# Substitutions in a minibinder against a DUF2470 domain-containing protein

The target was a DUF2470 domain-containing protein from Longimonas sp.

Target sequence: MSFTSAAPRIINHMNEDHADALRLYVRAFSDAVPNGPVRMTGINADTMTLHLASSDTTVRIPFDPPLESADDAHMRLVQMVQEARATLDEQSTSPS

Starting binder sequence: SLRGLPPEERRRELKKLAKEDLKELREIYEAYKGNRKALKEQVKRMLYRLWTEYSKEDLKEVLEYLVENAPPDAKEIVKNISEKLKKL

Computed backbone of the complex, before any changes:
């Protein structure tokens, strides 16, 4: 499945089932503060786009390196949640 | 999506999906069992995709089912990746 045709489904699943992850991405990979709901409004090979409802702010978080496929998107989204949790846990405690 | 289903119907549908996922896991195992690095990578790709396709609660149940029923030589790989995903 091409990345372009997979993007709507990825967006829907992330918004429906992983709202917590979206807030983590904002906290870990941007300077914005997620005061309220965060929704994914876009994803392409170069970035994911997150909308913060309370401030009506759009945050773009780059993929480095860029995504090459829908399968690569799944891998990267999980990896970035792992990175976000590790970073944020280090700021509060030393989890294992 | 299983969101919105009555509890009994949700459990039945989740079990059906978990059995389909187990079939996929077994196919990966048969294709890659001769190369442990490749097997680990392909199982990781599969389970990471499942993370994006299931809610946290449903994923936990599916992953436990997969660990329990995985081919013996793949159980440790499936278990290790599953434990990382459940902590996310």
């Amino acid at each position: 499945m091409s990345f372009t045709s997979a993007a709507p489904r990825i967006i829907n699943h992330m918004n429906e089932d992983h709202a917590d992850a979206l807030r983590l991405y904002v906290r870990a990979f941007s300077d914005a503060v997620p005061n309220g709901p965060v929704r994914m409004t876009g994803i392409n090979a170069d970035t994911m786009t997150l909308h913060l409802a309370s401030s009506d702010t759009t945050v773009r978080i780059p993929f480095d390196p860029p995504l090459e496929s829908a399968d690569d998107a799944h891998m990267r989204l999980v990896q970035m949640v792992q990175e976000a949790r590790a970073t944020l846990d280090e700021q509060s405690t030393s989890p294992s | 999506s299983l969101r919105g289903l009555p509890p009994e119907e949700r459990r039945r549908e989740l079990k059906k999906l978990a059995k389909e996922d187990l079939k996929e896991l077994r196919e990966i195992y048969e294709a890659y069992k001769g190369n442990r690095k490749a097997l680990k990578e392909q199982v990781k790709r599969m389970l990471y995709r499942l993370w994006t396709e299931y809610s946290k609660e449903d994923l936990k149940e599916v992953l436990e089912y997969l660990v329990e029923n995985a081919p013996p030589d793949a159980k440790e790989i499936v278990k290790n990746i599953s434990e990382k995903l459940k902590k996310l």

All structures and binding effects described here were predicted by computation, and none was measured.

## K44Y/R49F/K56R

With K44Y/R49F/K56R, computed binding fell sharply from that of the starting design, the first incumbent. In the binder's second helix, Lys44 had rested against target Met75 and Arg49 against target His74. Lys56, in the third helix, had formed a salt bridge with target Asp20 while lying near the like-charged Arg85. The variant could not be placed reliably on the target, so its contacts were unknown. Rigid rings may have fitted poorly where flexible chains had been.

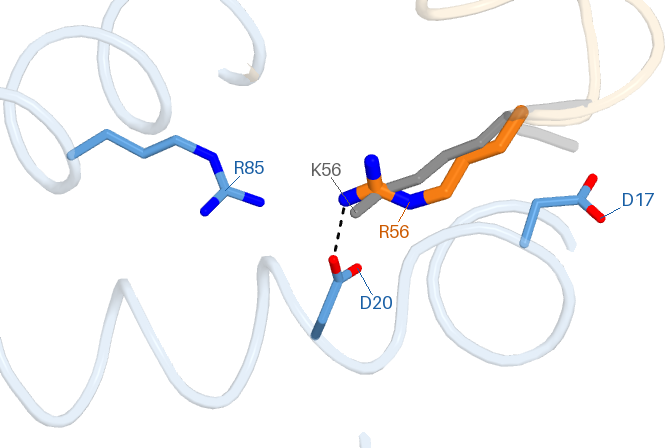
K56R near target Asp17, Asp20 and Arg85, with the old side chain in gray, the new one in orange and target residues in blue. The close-ups each come from a single predicted structure, whose polar contacts are dashed; the discussion ignores those that don't recur across predictions.

## K84E/L88A

The K84E/L88A variant was expected to be a stronger binder and became the incumbent. In the binder's fourth helix, Lys84 had only grazed target Gln82, whereas Glu84 lay against it and made a hydrogen bond. At the binder's C-terminus, Ala88 gave up leucine's contacts with target Val81 and Gln82 but formed a backbone hydrogen bond with Arg85. Elsewhere, binder Trp51 reached target Leu77, and binder Arg3 lost its salt bridge to Asp17. The new hydrogen bonds may have helped, though neither substitution could be credited alone.

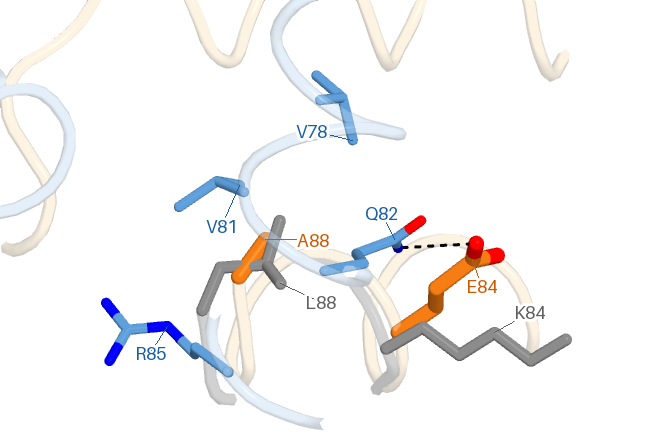
L88A and K84E beside target Val78, Val81, Gln82 and Arg85.

## T52I

Computed binding went up with T52I, which was carried forward. Thr52, in the binder's second helix, had touched and hydrogen-bonded to target His74. Isoleucine lost that bond but nestled among target His13, Met14, His74 and Leu77, and added a backbone hydrogen bond with His18. The binder's Arg3 salt bridge returned, while its Trp51 lost touch with Leu77. Burying a nonpolar side chain against methionine, leucine and histidine rings was apparently worth more than the hydroxyl's bond.

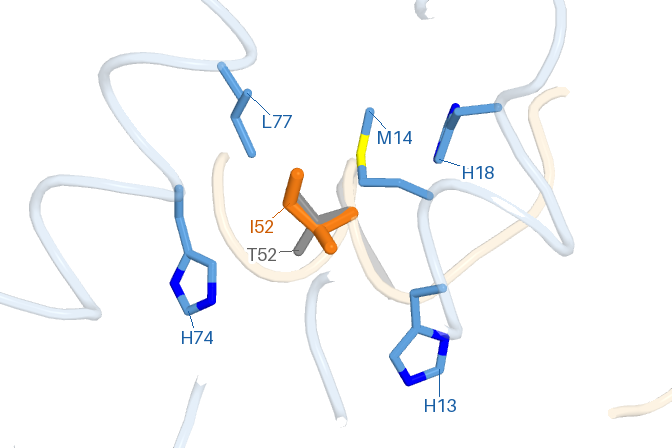
T52I among target His13, Met14, His18, His74 and Leu77.

## R49Y/E84V

R49Y/E84V was expected to be a much weaker binder than the incumbent. Binder Tyr49 kept arginine's contact with target His74 and added a hydrogen bond to Arg9. Val84 lay against target Gln82, which Glu84 now only brushed in the incumbent. These added contacts did not explain the loss. Each substitution removed a charge, and valine is poorly suited to helices, but the cause remained open.

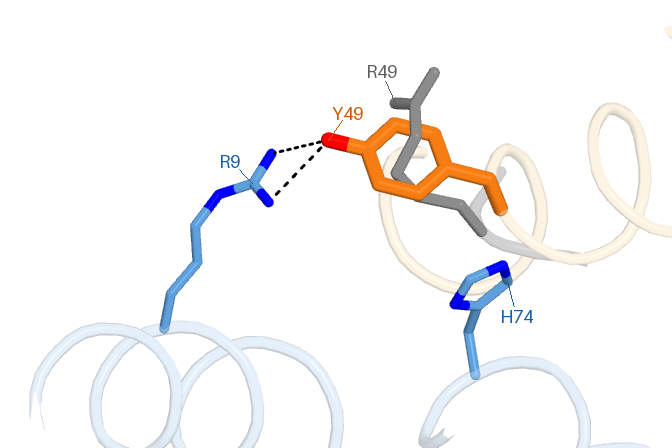
R49Y beside target Arg9 and His74.

## E53D/L85I

The conservative pair E53D/L85I sent computed binding far down. Glu53, in the binder's second helix, had formed a salt bridge with target Arg9 and leaned on His13; the shorter aspartate kept only the bridge. In the fourth helix, Leu85 had sat against target Val78, which the differently branched isoleucine scarcely reached. Binder Arg3 also lost its bridge to Asp17. Keeping charge and hydrophobicity was not enough, perhaps because reach and shape mattered too.

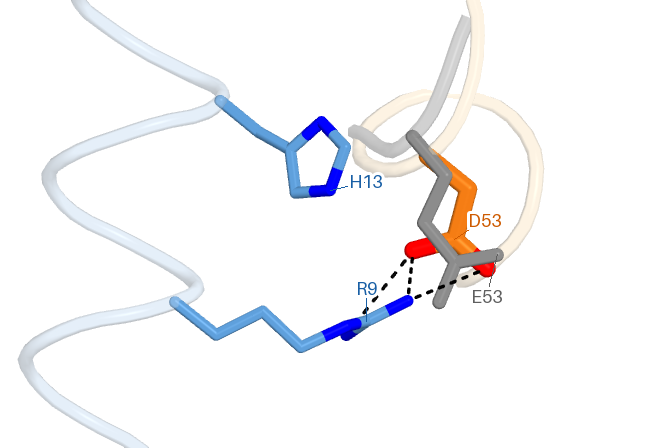
E53D beside target Arg9 and His13.

## R3K/E53F/E84S

A large drop in computed binding followed R3K/E53F/E84S. Arg3, in the binder's N-terminal loop, had touched target Glu16, hydrogen-bonded to its backbone and paired with Asp17, while lysine merely skimmed Glu16. Binder Phe53 retained the contact with target His13 but could not form a salt bridge with Arg9. Ser84 gained a hydrogen bond to target Gln82. The lost charge pairs were plausible, though unseparated, causes.

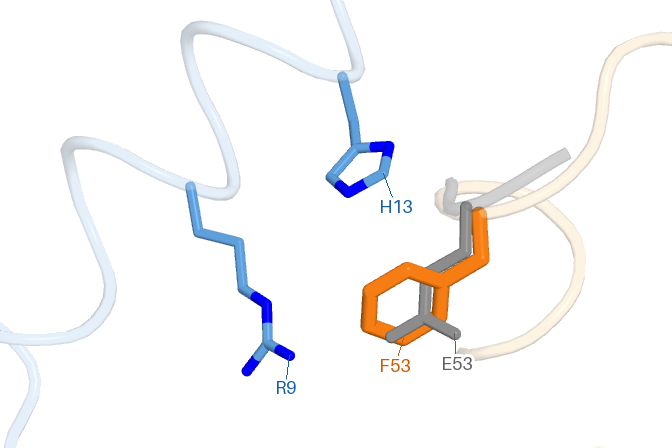
E53F beside target Arg9 and His13.

## R3Q/A88M

The variant carrying R3Q/A88M was expected to be a weaker binder. Binder Gln3 still touched target Glu16, without arginine's hydrogen bond or salt bridge. Met88 kept the backbone bond with target Arg85 and spread across Val78, Val81 and Gln82. That extra nonpolar contact either brought no benefit or was outweighed by the change at position 3.

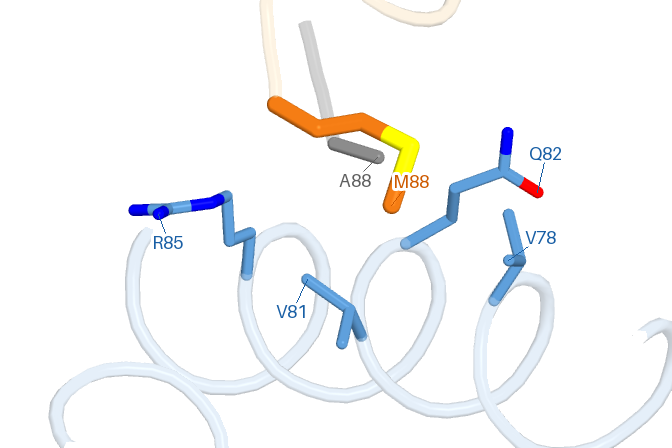
A88M beside target Val78, Val81, Gln82 and Arg85.

## R3K

On its own, R3K left computed binding about level, and the incumbent stayed. The binder's lysine touched target Glu16 but lost both the hydrogen bond to its backbone and the bridge to Asp17. Those bonds thus seemed dispensable, as exposed polar contacts competing with water often are. This shifted suspicion for the R3K/E53F/E84S loss toward positions 53 and 84.

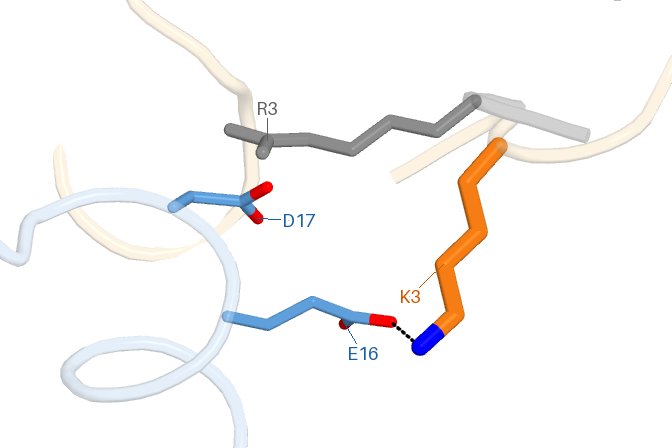
R3K beside target Glu16 and Asp17.

## E8K/R45K/E84K

Computed binding rose with E8K/R45K/E84K, making this variant the incumbent. Position 8, in the binder's first helix, had no lasting target contact before or after. In the second helix, Arg45 had rested on target Met75, whereas Lys45 lay against Asp71. The restored Lys84 made a backbone hydrogen bond with target Gln82, which binder Ala88 now also touched, while binder Lys56 lost its bridge to Asp20. A more positive binder may have suited the target's acidic residues, but no substitution was isolated.

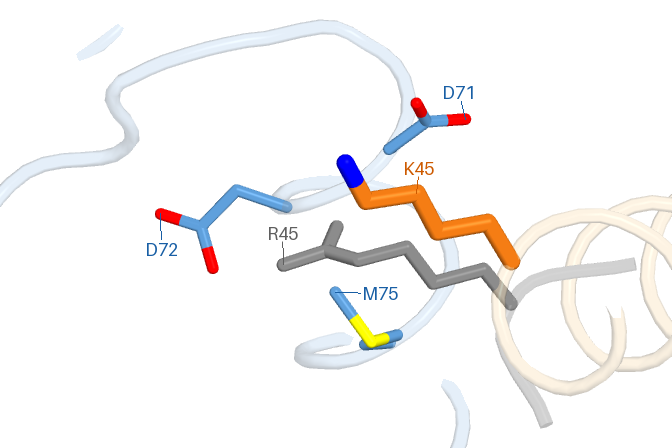
R45K near target Asp71, Asp72 and Met75.

## W51S/A88N

W51S/A88N was expected to be a far weaker binder. Trp51, in the binder's second helix, had lain against target Met14, His18, Val78 and Val81, with a backbone hydrogen bond to His18. Ala88 had contacted target Gln82 and Arg85. No trustworthy arrangement of the complex emerged for the variant. Serine could hardly cover the largely nonpolar surface that tryptophan had buried, making it the likelier cause, although Asn88 may have contributed.

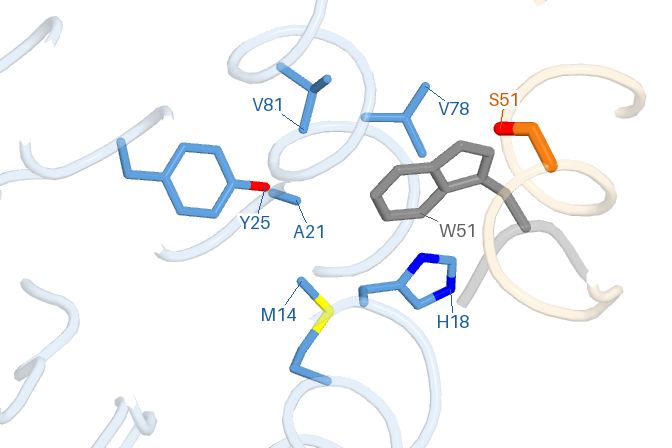
W51S among target Met14, His18, Ala21, Tyr25, Val78 and Val81.

## K44A/R49K/I52V

Computed binding was essentially unchanged by K44A/R49K/I52V, so the incumbent was retained. Binder Ala44 nearly lost contact with target Met75, and Lys49 touched His74 as arginine had. Val52 kept His74 and the backbone bond with His18, but no longer reached His13, Met14 or Leu77. New contacts may have compensated: binder Tyr48 met target His74, and Glu53 formed a backbone hydrogen bond with His13. A smaller nonpolar residue at 52 was tolerated, at least in this combination.

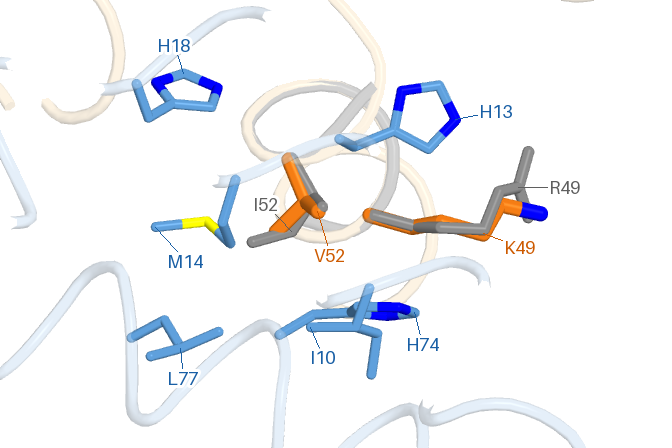
I52V and R49K near target Ile10, His13, Met14, His18, His74 and Leu77.

## I52T

The reversion I52T lowered computed binding greatly. Binder Thr52 regained its hydrogen bond to target His74 but lost His13, Met14, Leu77 and the backbone bond with His18. Elsewhere, binder Lys56 recovered its salt bridge and Lys84 lost its bond with Gln82. Threonine and valine are similar in size, so the contrast with the preceding variant suggested that polarity was the problem, although valine had not been tested alone.

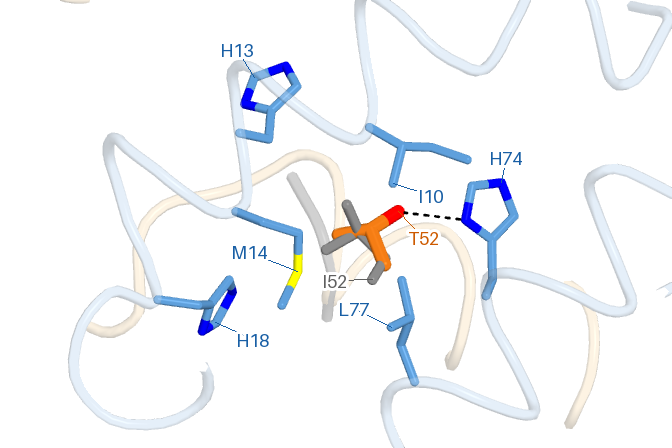
I52T among target Ile10, His13, Met14, His18, His74 and Leu77.

## R3Q/K44R/R49H

For R3Q/K44R/R49H, the expectation was a much weaker binder. Binder Gln3, like the incumbent's arginine, was only marginally in contact with the target. Arg44 kept the contact with target Met75, and His49 stayed against His74 and added a hydrogen bond. Despite some gains elsewhere, binder Ile52 lost target Met14 and its backbone bond with His18. A ring at 49 may have disturbed the nearby fit, since every variant with one fared badly, though each carried other substitutions.

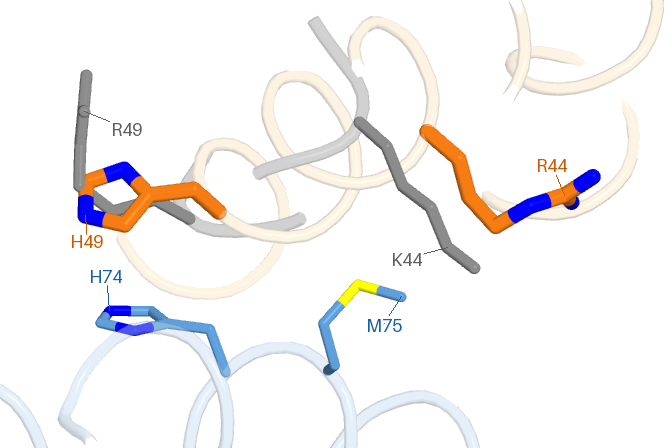
R49H and K44R beside target His74 and Met75.

## Y48L

Computed binding dropped steeply with Y48L alone. Tyr48, in the binder's second helix, had covered target Met75 and Val78; with leucine, the binder's position on the target became uncertain. Hydrophobicity alone was evidently insufficient, and this patch probably needed the breadth of an aromatic ring.

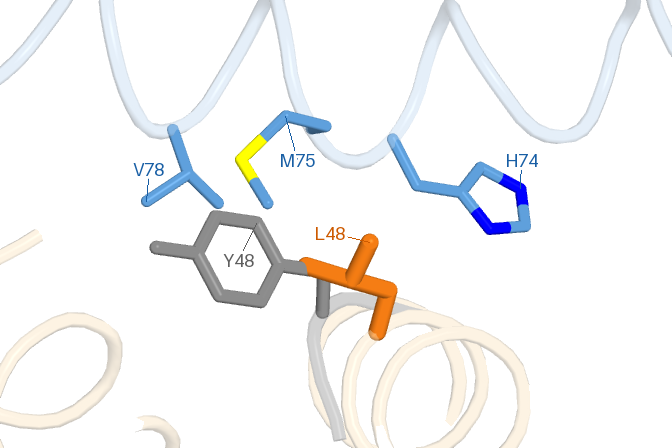
Y48L near target His74, Met75 and Val78.

## Y48D

The Y48D variant was likewise expected to be a much weaker binder. Binder Asp48 still touched target Met75 and Val78, and also His74, while further contacts appeared elsewhere. Proximity did not imply a good match, however: a carboxylate against nonpolar side chains probably paid a heavy price for shedding water.

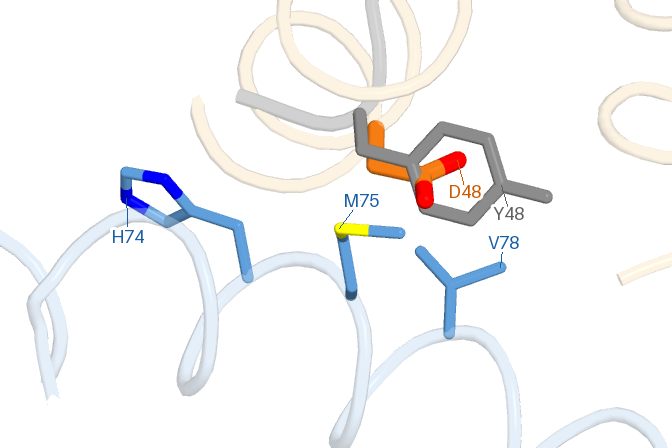
Y48D beside target His74, Met75 and Val78.

## S1D/I52D

With S1D/I52D, computed binding went down by a wide margin. The binder's N-terminal Ser1 had hydrogen-bonded to target Glu16 and Asp17, and Ile52 had filled the site around Met14 and Leu77. The variant yielded no dependable bound structure. Either substitution could have been responsible, since one brought negative charge toward acidic residues and the other put it in a site that had favored nonpolar side chains.

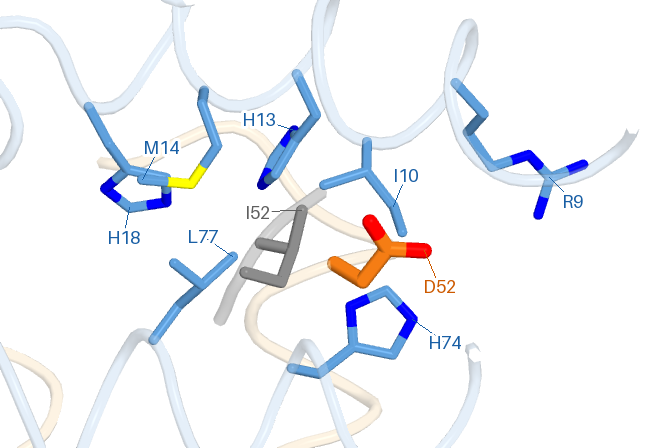
I52D near target Arg9, Ile10, His13, Met14, His18, His74 and Leu77.

## Y48F

Y48F gave what was expected to be a weaker binder, though by less than Y48L or Y48D. Binder Phe48 preserved the contacts with target Met75 and Val78, consistent with the ring doing much of the work. Tyrosine's hydroxyl had shown no hydrogen bond to the target, so the contacts left its advantage unexplained.

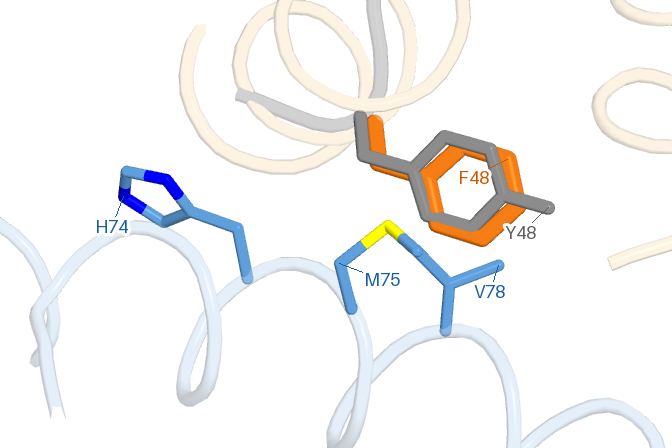
Y48F beside target His74, Met75 and Val78.

## The final design

The best design was the incumbent established by E8K/R45K/E84K. It differed from the start by E8K/R45K/T52I/L88A, position 84 having returned to lysine. It was expected to be a much stronger binder than the starting design, and its interface was predicted with confidence.

Final binder sequence: SLRGLPPKERRRELKKLAKEDLKELREIYEAYKGNRKALKEQVKKMLYRLWIEYSKEDLKEVLEYLVENAPPDAKEIVKNISEKLKKA

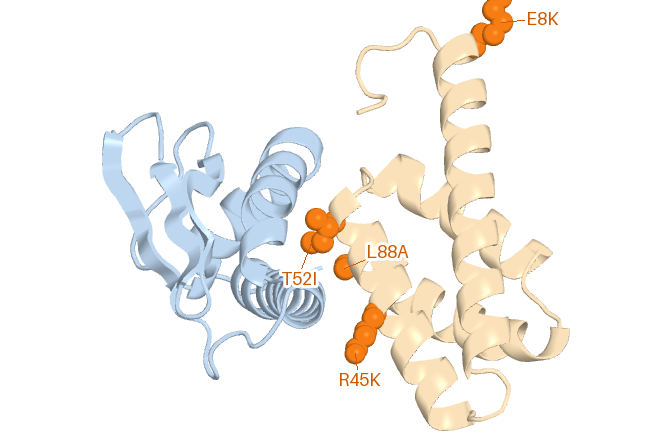
The final complex, with the target in pale blue, the binder in pale orange and side chains that differ from the start as orange spheres.

## What the predictions favored

The binder's second helix carried the core of the interface. The predictions favored tyrosine at 48 over target Met75 and Val78, and a nonpolar residue at 52, with isoleucine reaching His13, Met14, His74 and Leu77. Single substitutions supported both preferences. Less direct evidence favored keeping Trp51 against target Met14, His18, Val78 and Val81, Glu53 against Arg9 and His13, Leu85 against Val78, and a flexible, positive side chain at 49 beside His74.

At the edges, binder position 3 accepted arginine or lysine, while Lys8, Lys45, Lys84 and Ala88 were favored only within combinations. The predictions argued against polar or acidic residues at 52, any of the tested replacements for Tyr48 and, more tentatively, shrinking Trp51 or placing a ring at 49. Extra hydrogen bonds at the rim did not make up for a poorly matched nonpolar core.